A nanobody interface on a DUF2442 domain-containing protein

The surface that this nanobody covers on the DUF2442 domain-containing protein from Adlercreutzia is assembled from strands, helices and loops, and it mixes acidic, basic and hydrophobic side chains. All structures and binding outcomes described here are computed, and none has been tested by experiment.

Target sequence: MFVSNGYVCASQPTPHLAVESARVVDDLCMLVTFNTGETRLFDATELLPFDAFAPLANRNVFARFSIDHGVLTWLDGDIDIAPEGLYRRTYEWQSEKIA

Starting nanobody: QVQLQESGGGLVQAGGSLRLSCAASGGSGIILFMAWFRQAPGKAREFAAGINYSGRFTDYEDSVKGRFTISRDNAKNTMYLQMNSLKPEDTAVYYCAAATYFDGPRVSDEDEYDYWGKGTQVTVSS

Here is the predicted structure of the unmutated complex.
Amino acid sequence: MFVSNGYVCASQPTPHLAVESARVVDDLCMLVTFNTGETRLFDATELLPFDAFAPLANRNVFARFSIDHGVLTWLDGDIDIAPEGLYRRTYEWQSEKIA
Amino acid sequence: QVQLQESGGGLVQAGGSLRLSCAASGGSGIILFMAWFRQAPGKAREFAAGINYSGRFTDYEDSVKGRFTISRDNAKNTMYLQMNSLKPEDTAVYYCAAATYFDGPRVSDEDEYDYWGKGTQVTVSS
């Protein structure tokens, strides 16, 4: 199952989706935990063709992220991505699925 | 609008190999995720394998892990499925699918895919 709780789709008295934490796991790649309880893989490579996100190609810029009121940001807020748009570009992470 | 064209299907003996291709055309921008679904006779269409834009994330249905390898060449806008050690149970129509984003949590949910090919038949005889 997924999720457990189906909370993303359940009853939807929705608090705004928010990033709670993130951890860089590879160049351009981080695990992001949302206020839904889900931890999902974010691969930022696809964003690099967009001018606004091009600075993320520098691994030091990517690694120096912040979370500001639930929003993932870089460069003191000059680069951000709304949690809903971020979620749509992430994948279910299944550490035990690799046999 | 993105258009997808599968090729490479056919008849093969059990234990053999096939390589499917899916060429994408049309559309502007990046295709976030591409996948192969398959539909065996009398069954629902089910996820077989998928790959994200960079190729860093892949996912496979359990019954094909270790036998199928998905890959993607963004310069050619083409996705491939290398199918080895084929079994009669792999007999199905294989569909290429593409998504520009996901609303739900799973890449295996066919409702997440907006673009579909017409399918290519794979038949594995014993």

Residues are numbered sequentially along each chain, not by an antibody scheme. At the start, the binder's CDR1 meets target E46 and Y91, CDR2 covers the patch around target D43, and CDR3 lies against target R88 and Y91. Each candidate is made from, and compared with, the best design so far, called the reference.

Our model suggests that F102→I, in CDR3, hinders recognition of the target. F102 rests against target Y91 and shares a backbone hydrogen bond with target R88. The smaller, branched isoleucine keeps neither contact, and a new hydrogen bond from binder N52 to target E46 apparently does not compensate.

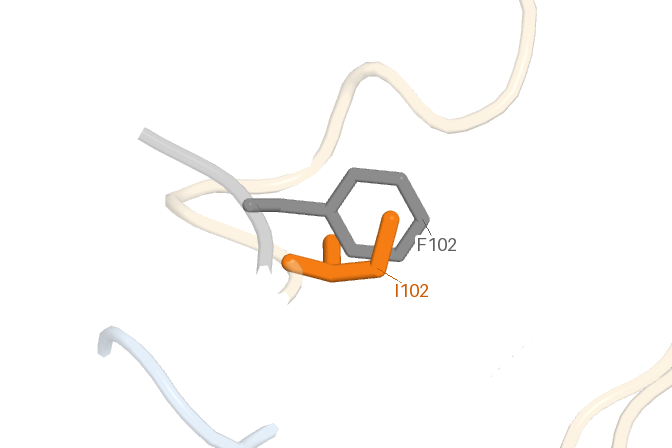
F102→I with the old binder laid onto the new pose; close-ups show the old side chain in gray, the new in orange and target residues in blue, though none is near enough here. Here and below, any dashes link polar atoms that lie close in one sampled model; the text follows the consensus of the predictions, so the two can differ.

For F102→Y, the call is that predicted binding is flat, so F102 stays. Tyrosine loses and gains the same hydrogen bonds as isoleucine but still lies against target Y91. This points to aromatic packing as the more valuable contribution of the position.

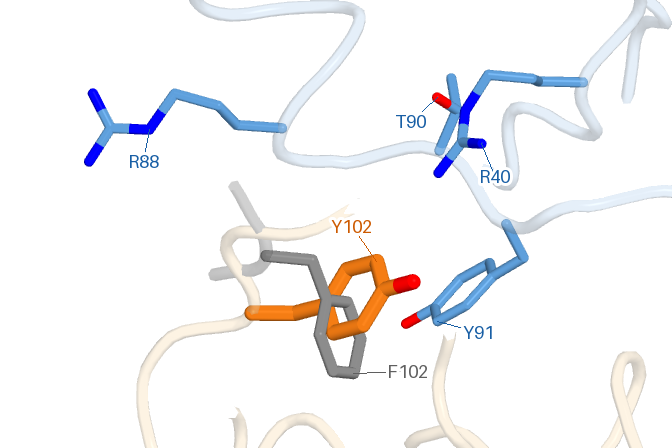
F102→Y with target R40, R88, T90 and Y91.

Against the reference, the CDR1 candidate L32→F loses on predicted affinity. Leucine touches target E46, whereas with phenylalanine the binder cannot be placed reliably. A bulky, nonpolar ring may fit poorly beside this acidic residue.

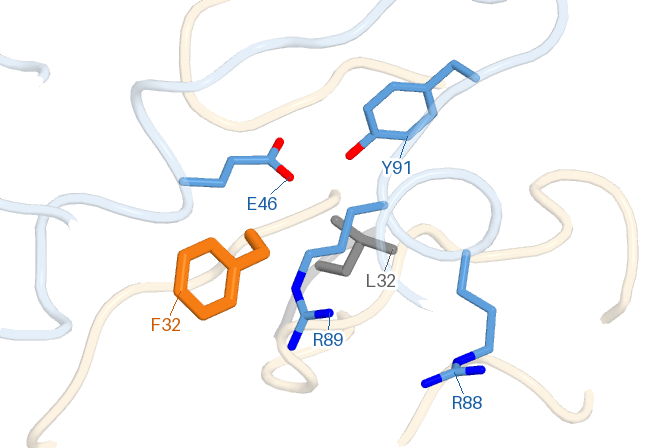
L32→F with target E46, R88, R89 and Y91.

Our model suggests that D59→Y/R106→L enhances recognition, and this candidate becomes the reference. In CDR2, D59 only grazes target Q94, while tyrosine lies against target E92 and hydrogen-bonds to its backbone. CDR3 position 106 hardly reaches that glutamate with either side chain. Binder L32 and N52 gain hydrogen bonds to target Y91 and E46, respectively, binder F57 reaches target C29, and binder V107 stops packing against target Y91. Replacing a carboxylate with a neutral donor near a glutamate makes chemical sense, but this comparison cannot separate the two edits.

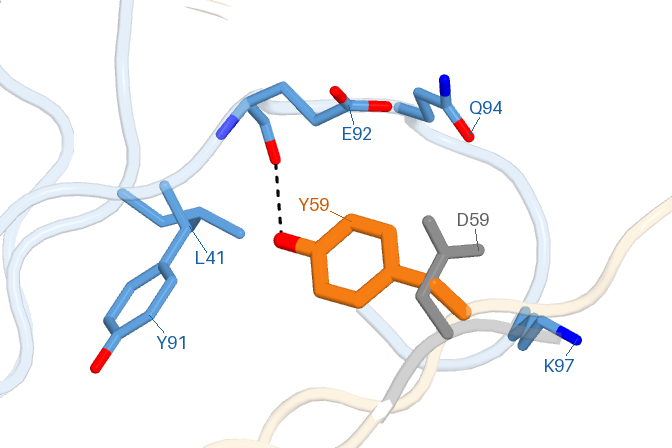
D59→Y with target L41, Y91, E92, Q94 and K97.

The call for Y53→F/F57→I, both in CDR2, is that predicted binding is down. F53 keeps the contact with target E46 and adds target P49. I57 retains target L41 and Y91 but not C29 or D43, and binder R56 also loses its hold on C29. Poorer coverage of the target's strands is a plausible cost, although the missing Y53 hydroxyl could matter too.

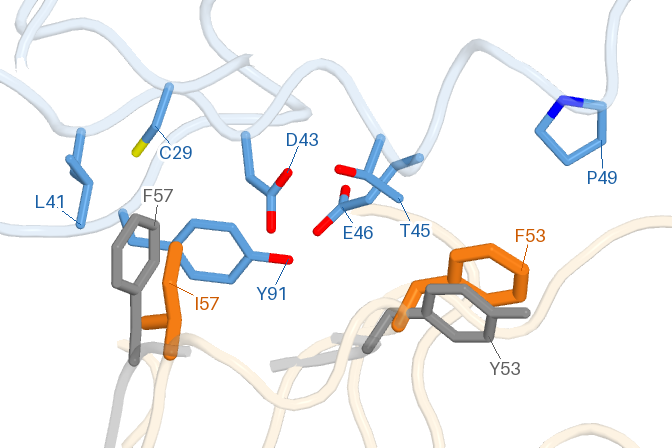
Y53→F/F57→I with target C29, L41, D43, T45, E46, P49 and Y91.

Against the reference, F33→I/P105→Y loses heavily on predicted affinity. F33 in CDR1 packs against target Y91, and the backbone of P105 in CDR3 accepts a hydrogen bond from target R40. The candidate has no dependable binding mode. Either the lost aromatic face or the lost rigidity of proline could be responsible.

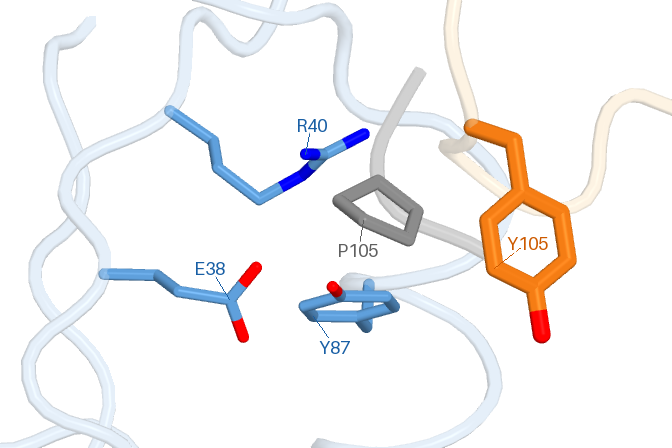
P105→Y with target E38, R40 and Y87.

Our model suggests that R56→F/D103→G severely hinders recognition. Binder R56 in CDR2 forms a salt bridge with target D43, and binder D103 in CDR3 forms one with target R88. With both binder charges gone, no convincing complex emerges. Charge complementarity probably matters at one or both sites.

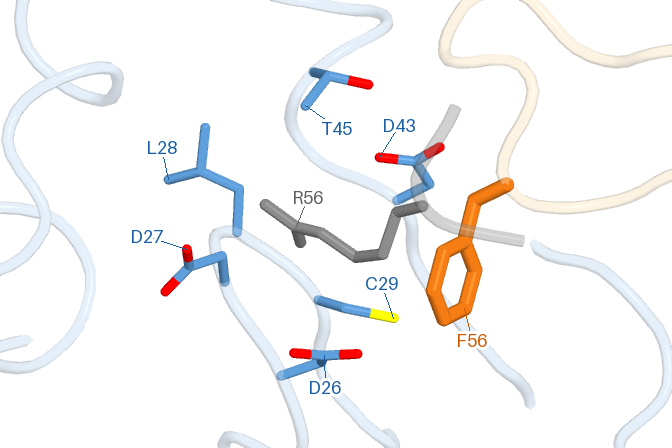
R56→F with target D26, D27, L28, C29, D43 and T45.

For L32→N, the call is that predicted binding is up, and the edit is carried forward. Asparagine stays against target E46 but gives up leucine's packing and backbone hydrogen bond with target Y91. The gains lie elsewhere: binder Y53 meets target T45, binder F57 meets target F42, and binder Y101 hydrogen-bonds to target R89. Taken with the phenylalanine result, this suggests that a compact polar residue suits the acidic edge and lets the other loops settle.

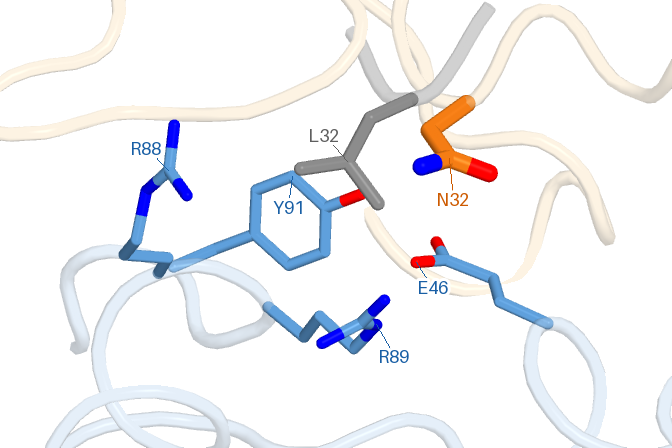
L32→N with target E46, R88, R89 and Y91.

Against the reference, D103→E ties on predicted affinity and is not kept. Glutamate preserves the salt bridge to target R88 and adds packing against it. The flexible arginine appears to accommodate an acid of either length.

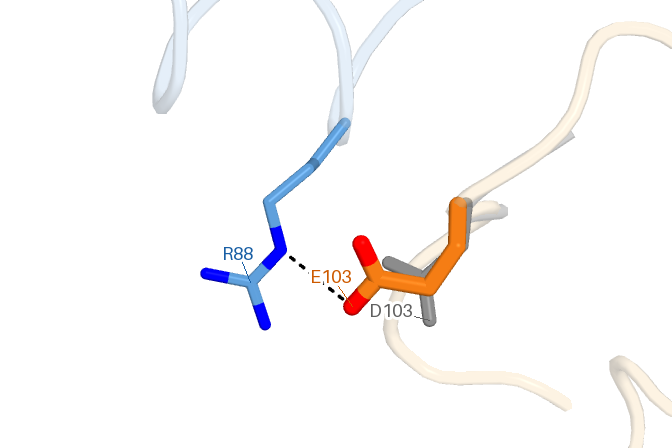
D103→E with target R88.

Our model suggests that N52→A, in CDR2, greatly hinders recognition. Alanine still touches target Y91 but cannot supply asparagine's hydrogen bond to target D43. Binder R56 also loses its contacts with target C29, D43 and T45, so the amide probably helps position the whole loop.

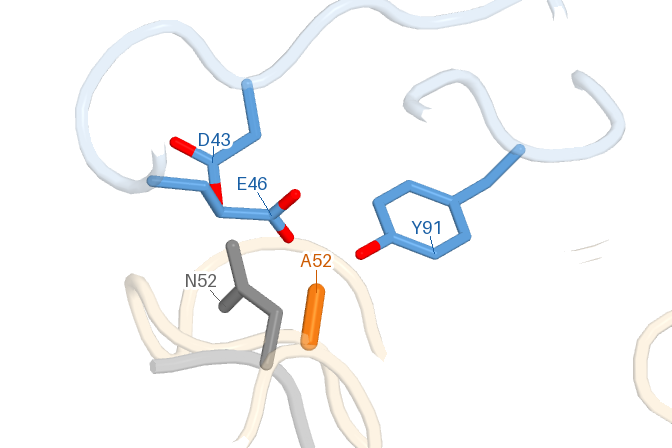
N52→A with target D43, E46 and Y91.

The call for P105→F is that predicted binding is sharply down. The backbone hydrogen bond to target R40 disappears, and phenylalanine merely brushes target R40 and E92. Binder F102 loses its backbone bond to target R88, and binder N32 its packing against target E46. Proline may hold CDR3 in a shape that a large aromatic residue disturbs, which would also fit the earlier candidate containing P105→Y.

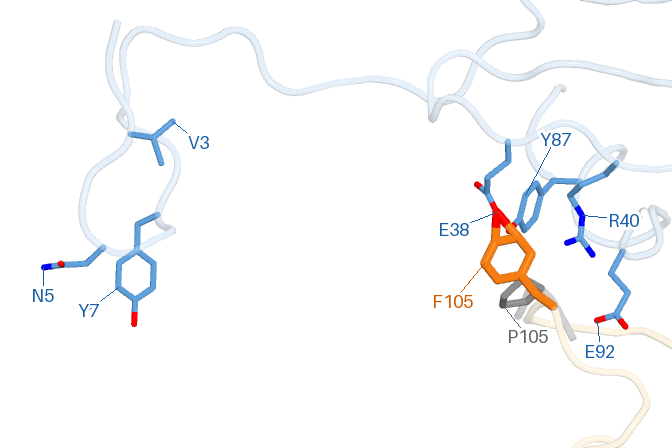
P105→F with nearby target residues, including E38, R40, Y87 and E92.

Against the reference, R56→K wins on predicted affinity and is adopted. Lysine keeps the hydrogen bond to the backbone of target D27 but drops arginine's salt bridge to target D43, hydrogen bond to T45 and packing against C29. These contacts do not explain the improvement. The edit does preserve a positive charge near an acidic patch.

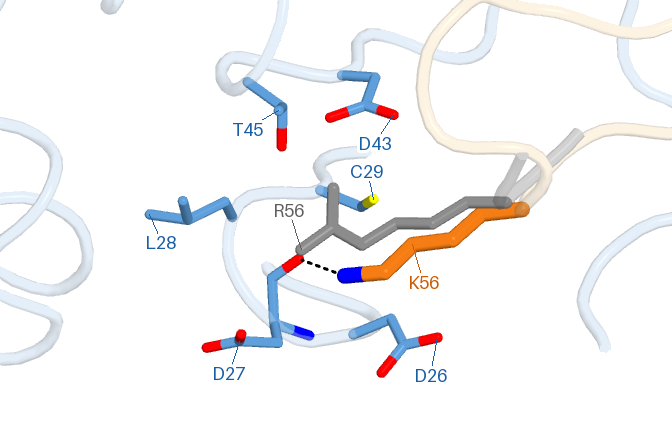
R56→K with target D26, D27, L28, C29, D43 and T45.

Our model suggests that Y101→S, in CDR3, leaves recognition essentially unchanged, so Y101 remains. Serine still touches target R88 but loses the packing and hydrogen bond with target R89. Meanwhile, binder N32 trades packing for hydrogen bonds with target E46 and Y91. Either these compensate or the tyrosine contributes little.

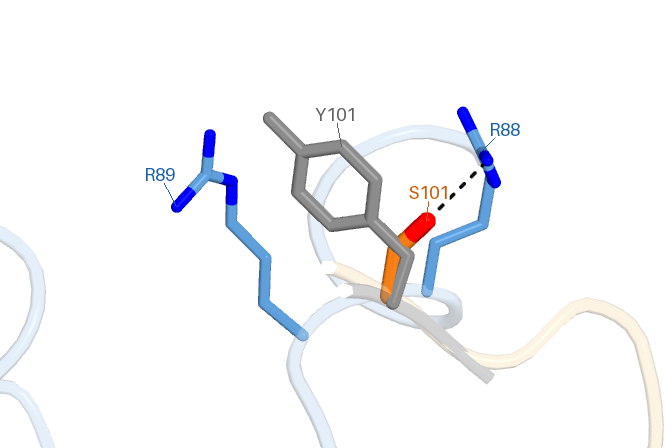
Y101→S with target R88 and R89.

For Y59→W, the call is that predicted binding is down. Tryptophan keeps both interactions with target E92 and exchanges target K97 for L41 and Y91. However, binder F57 loses target F42 and D43, and binder I30 loses target E46. The larger ring seems to make its contacts at the expense of the wider fit.

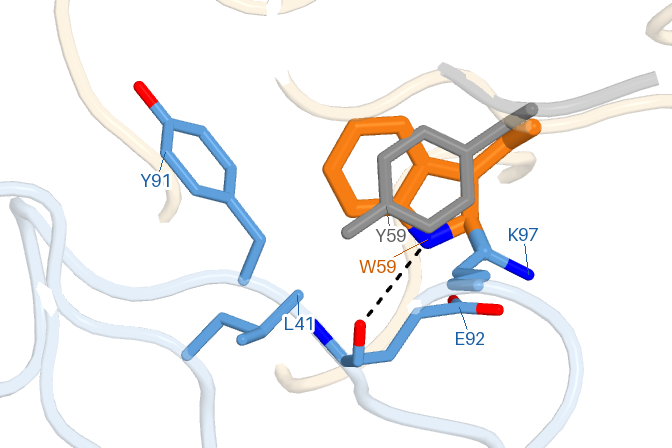
Y59→W with target L41, Y91, E92 and K97.

Against the reference, F33→W loses by a wide margin on predicted affinity. Phenylalanine sits against target Y91, while the tryptophan candidate yields no trustworthy arrangement. Since the candidate containing F33→I also fared poorly, the site may need phenylalanine's particular shape, although only tryptophan is tested alone.

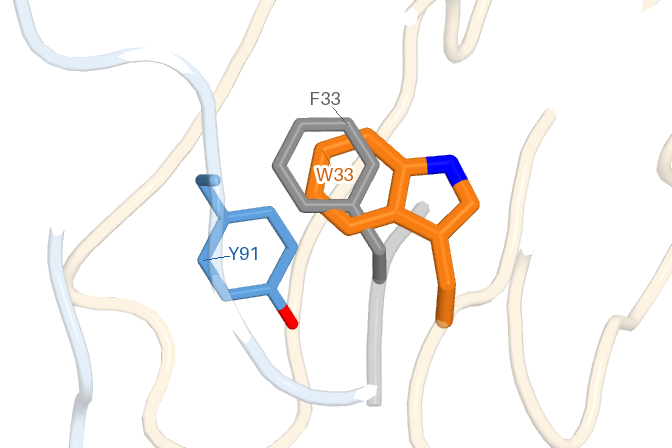
F33→W with target Y91.

Our model suggests that Y59→D strongly hinders recognition. Tyrosine's contacts with target E92 and K97 vanish, aspartate finds no stable partner, and the binder docks differently. A short acid may lack the reach and be repelled by target E92. Because binder L106 is still present, this reversal supports a central role for Y59 in the earlier paired gain.

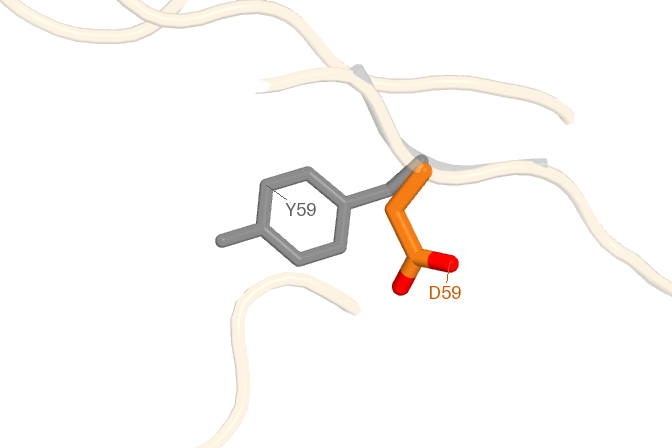
Y59→D with the old binder laid onto the new pose and no target residue near enough to draw.

The best design overall carries L32→N/R56→K/D59→Y/R106→L. It is predicted to bind far better than the starting nanobody, and its interface is modelled with confidence.

Final sequence: QVQLQESGGGLVQAGGSLRLSCAASGGSGIINFMAWFRQAPGKAREFAAGINYSGKFTYYEDSVKGRFTISRDNAKNTMYLQMNSLKPEDTAVYYCAAATYFDGPLVSDEDEYDYWGKGTQVTVSS

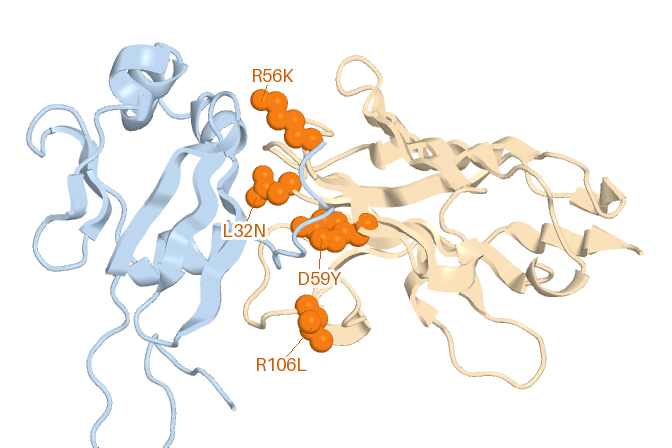
The whole final complex, with the target in pale blue, the binder in pale orange and side chains that differ from the start as orange spheres.

The predictions favor a binder that gathers aromatic rings around target Y91: phenylalanine at binder positions 33 and probably 57, and phenylalanine or tyrosine at 102. They favor tyrosine at binder position 59 to reach target E92, asparagine at 52 to hydrogen-bond with target D43, and proline at 105, whose backbone meets target R40. At the target's acidic edge, binder position 32 does best with a small polar side chain, and 56 with lysine rather than arginine. Either acid at binder position 103 pairs with target R88, position 101 tolerates serine, and the separate value of L106 is unknown. The edits to avoid are added bulk at binder positions 32, 33, 59 and 105, loss of the amide at 52 or of the ring at 59 or 102, and joint removal of the charges at 56 and 103.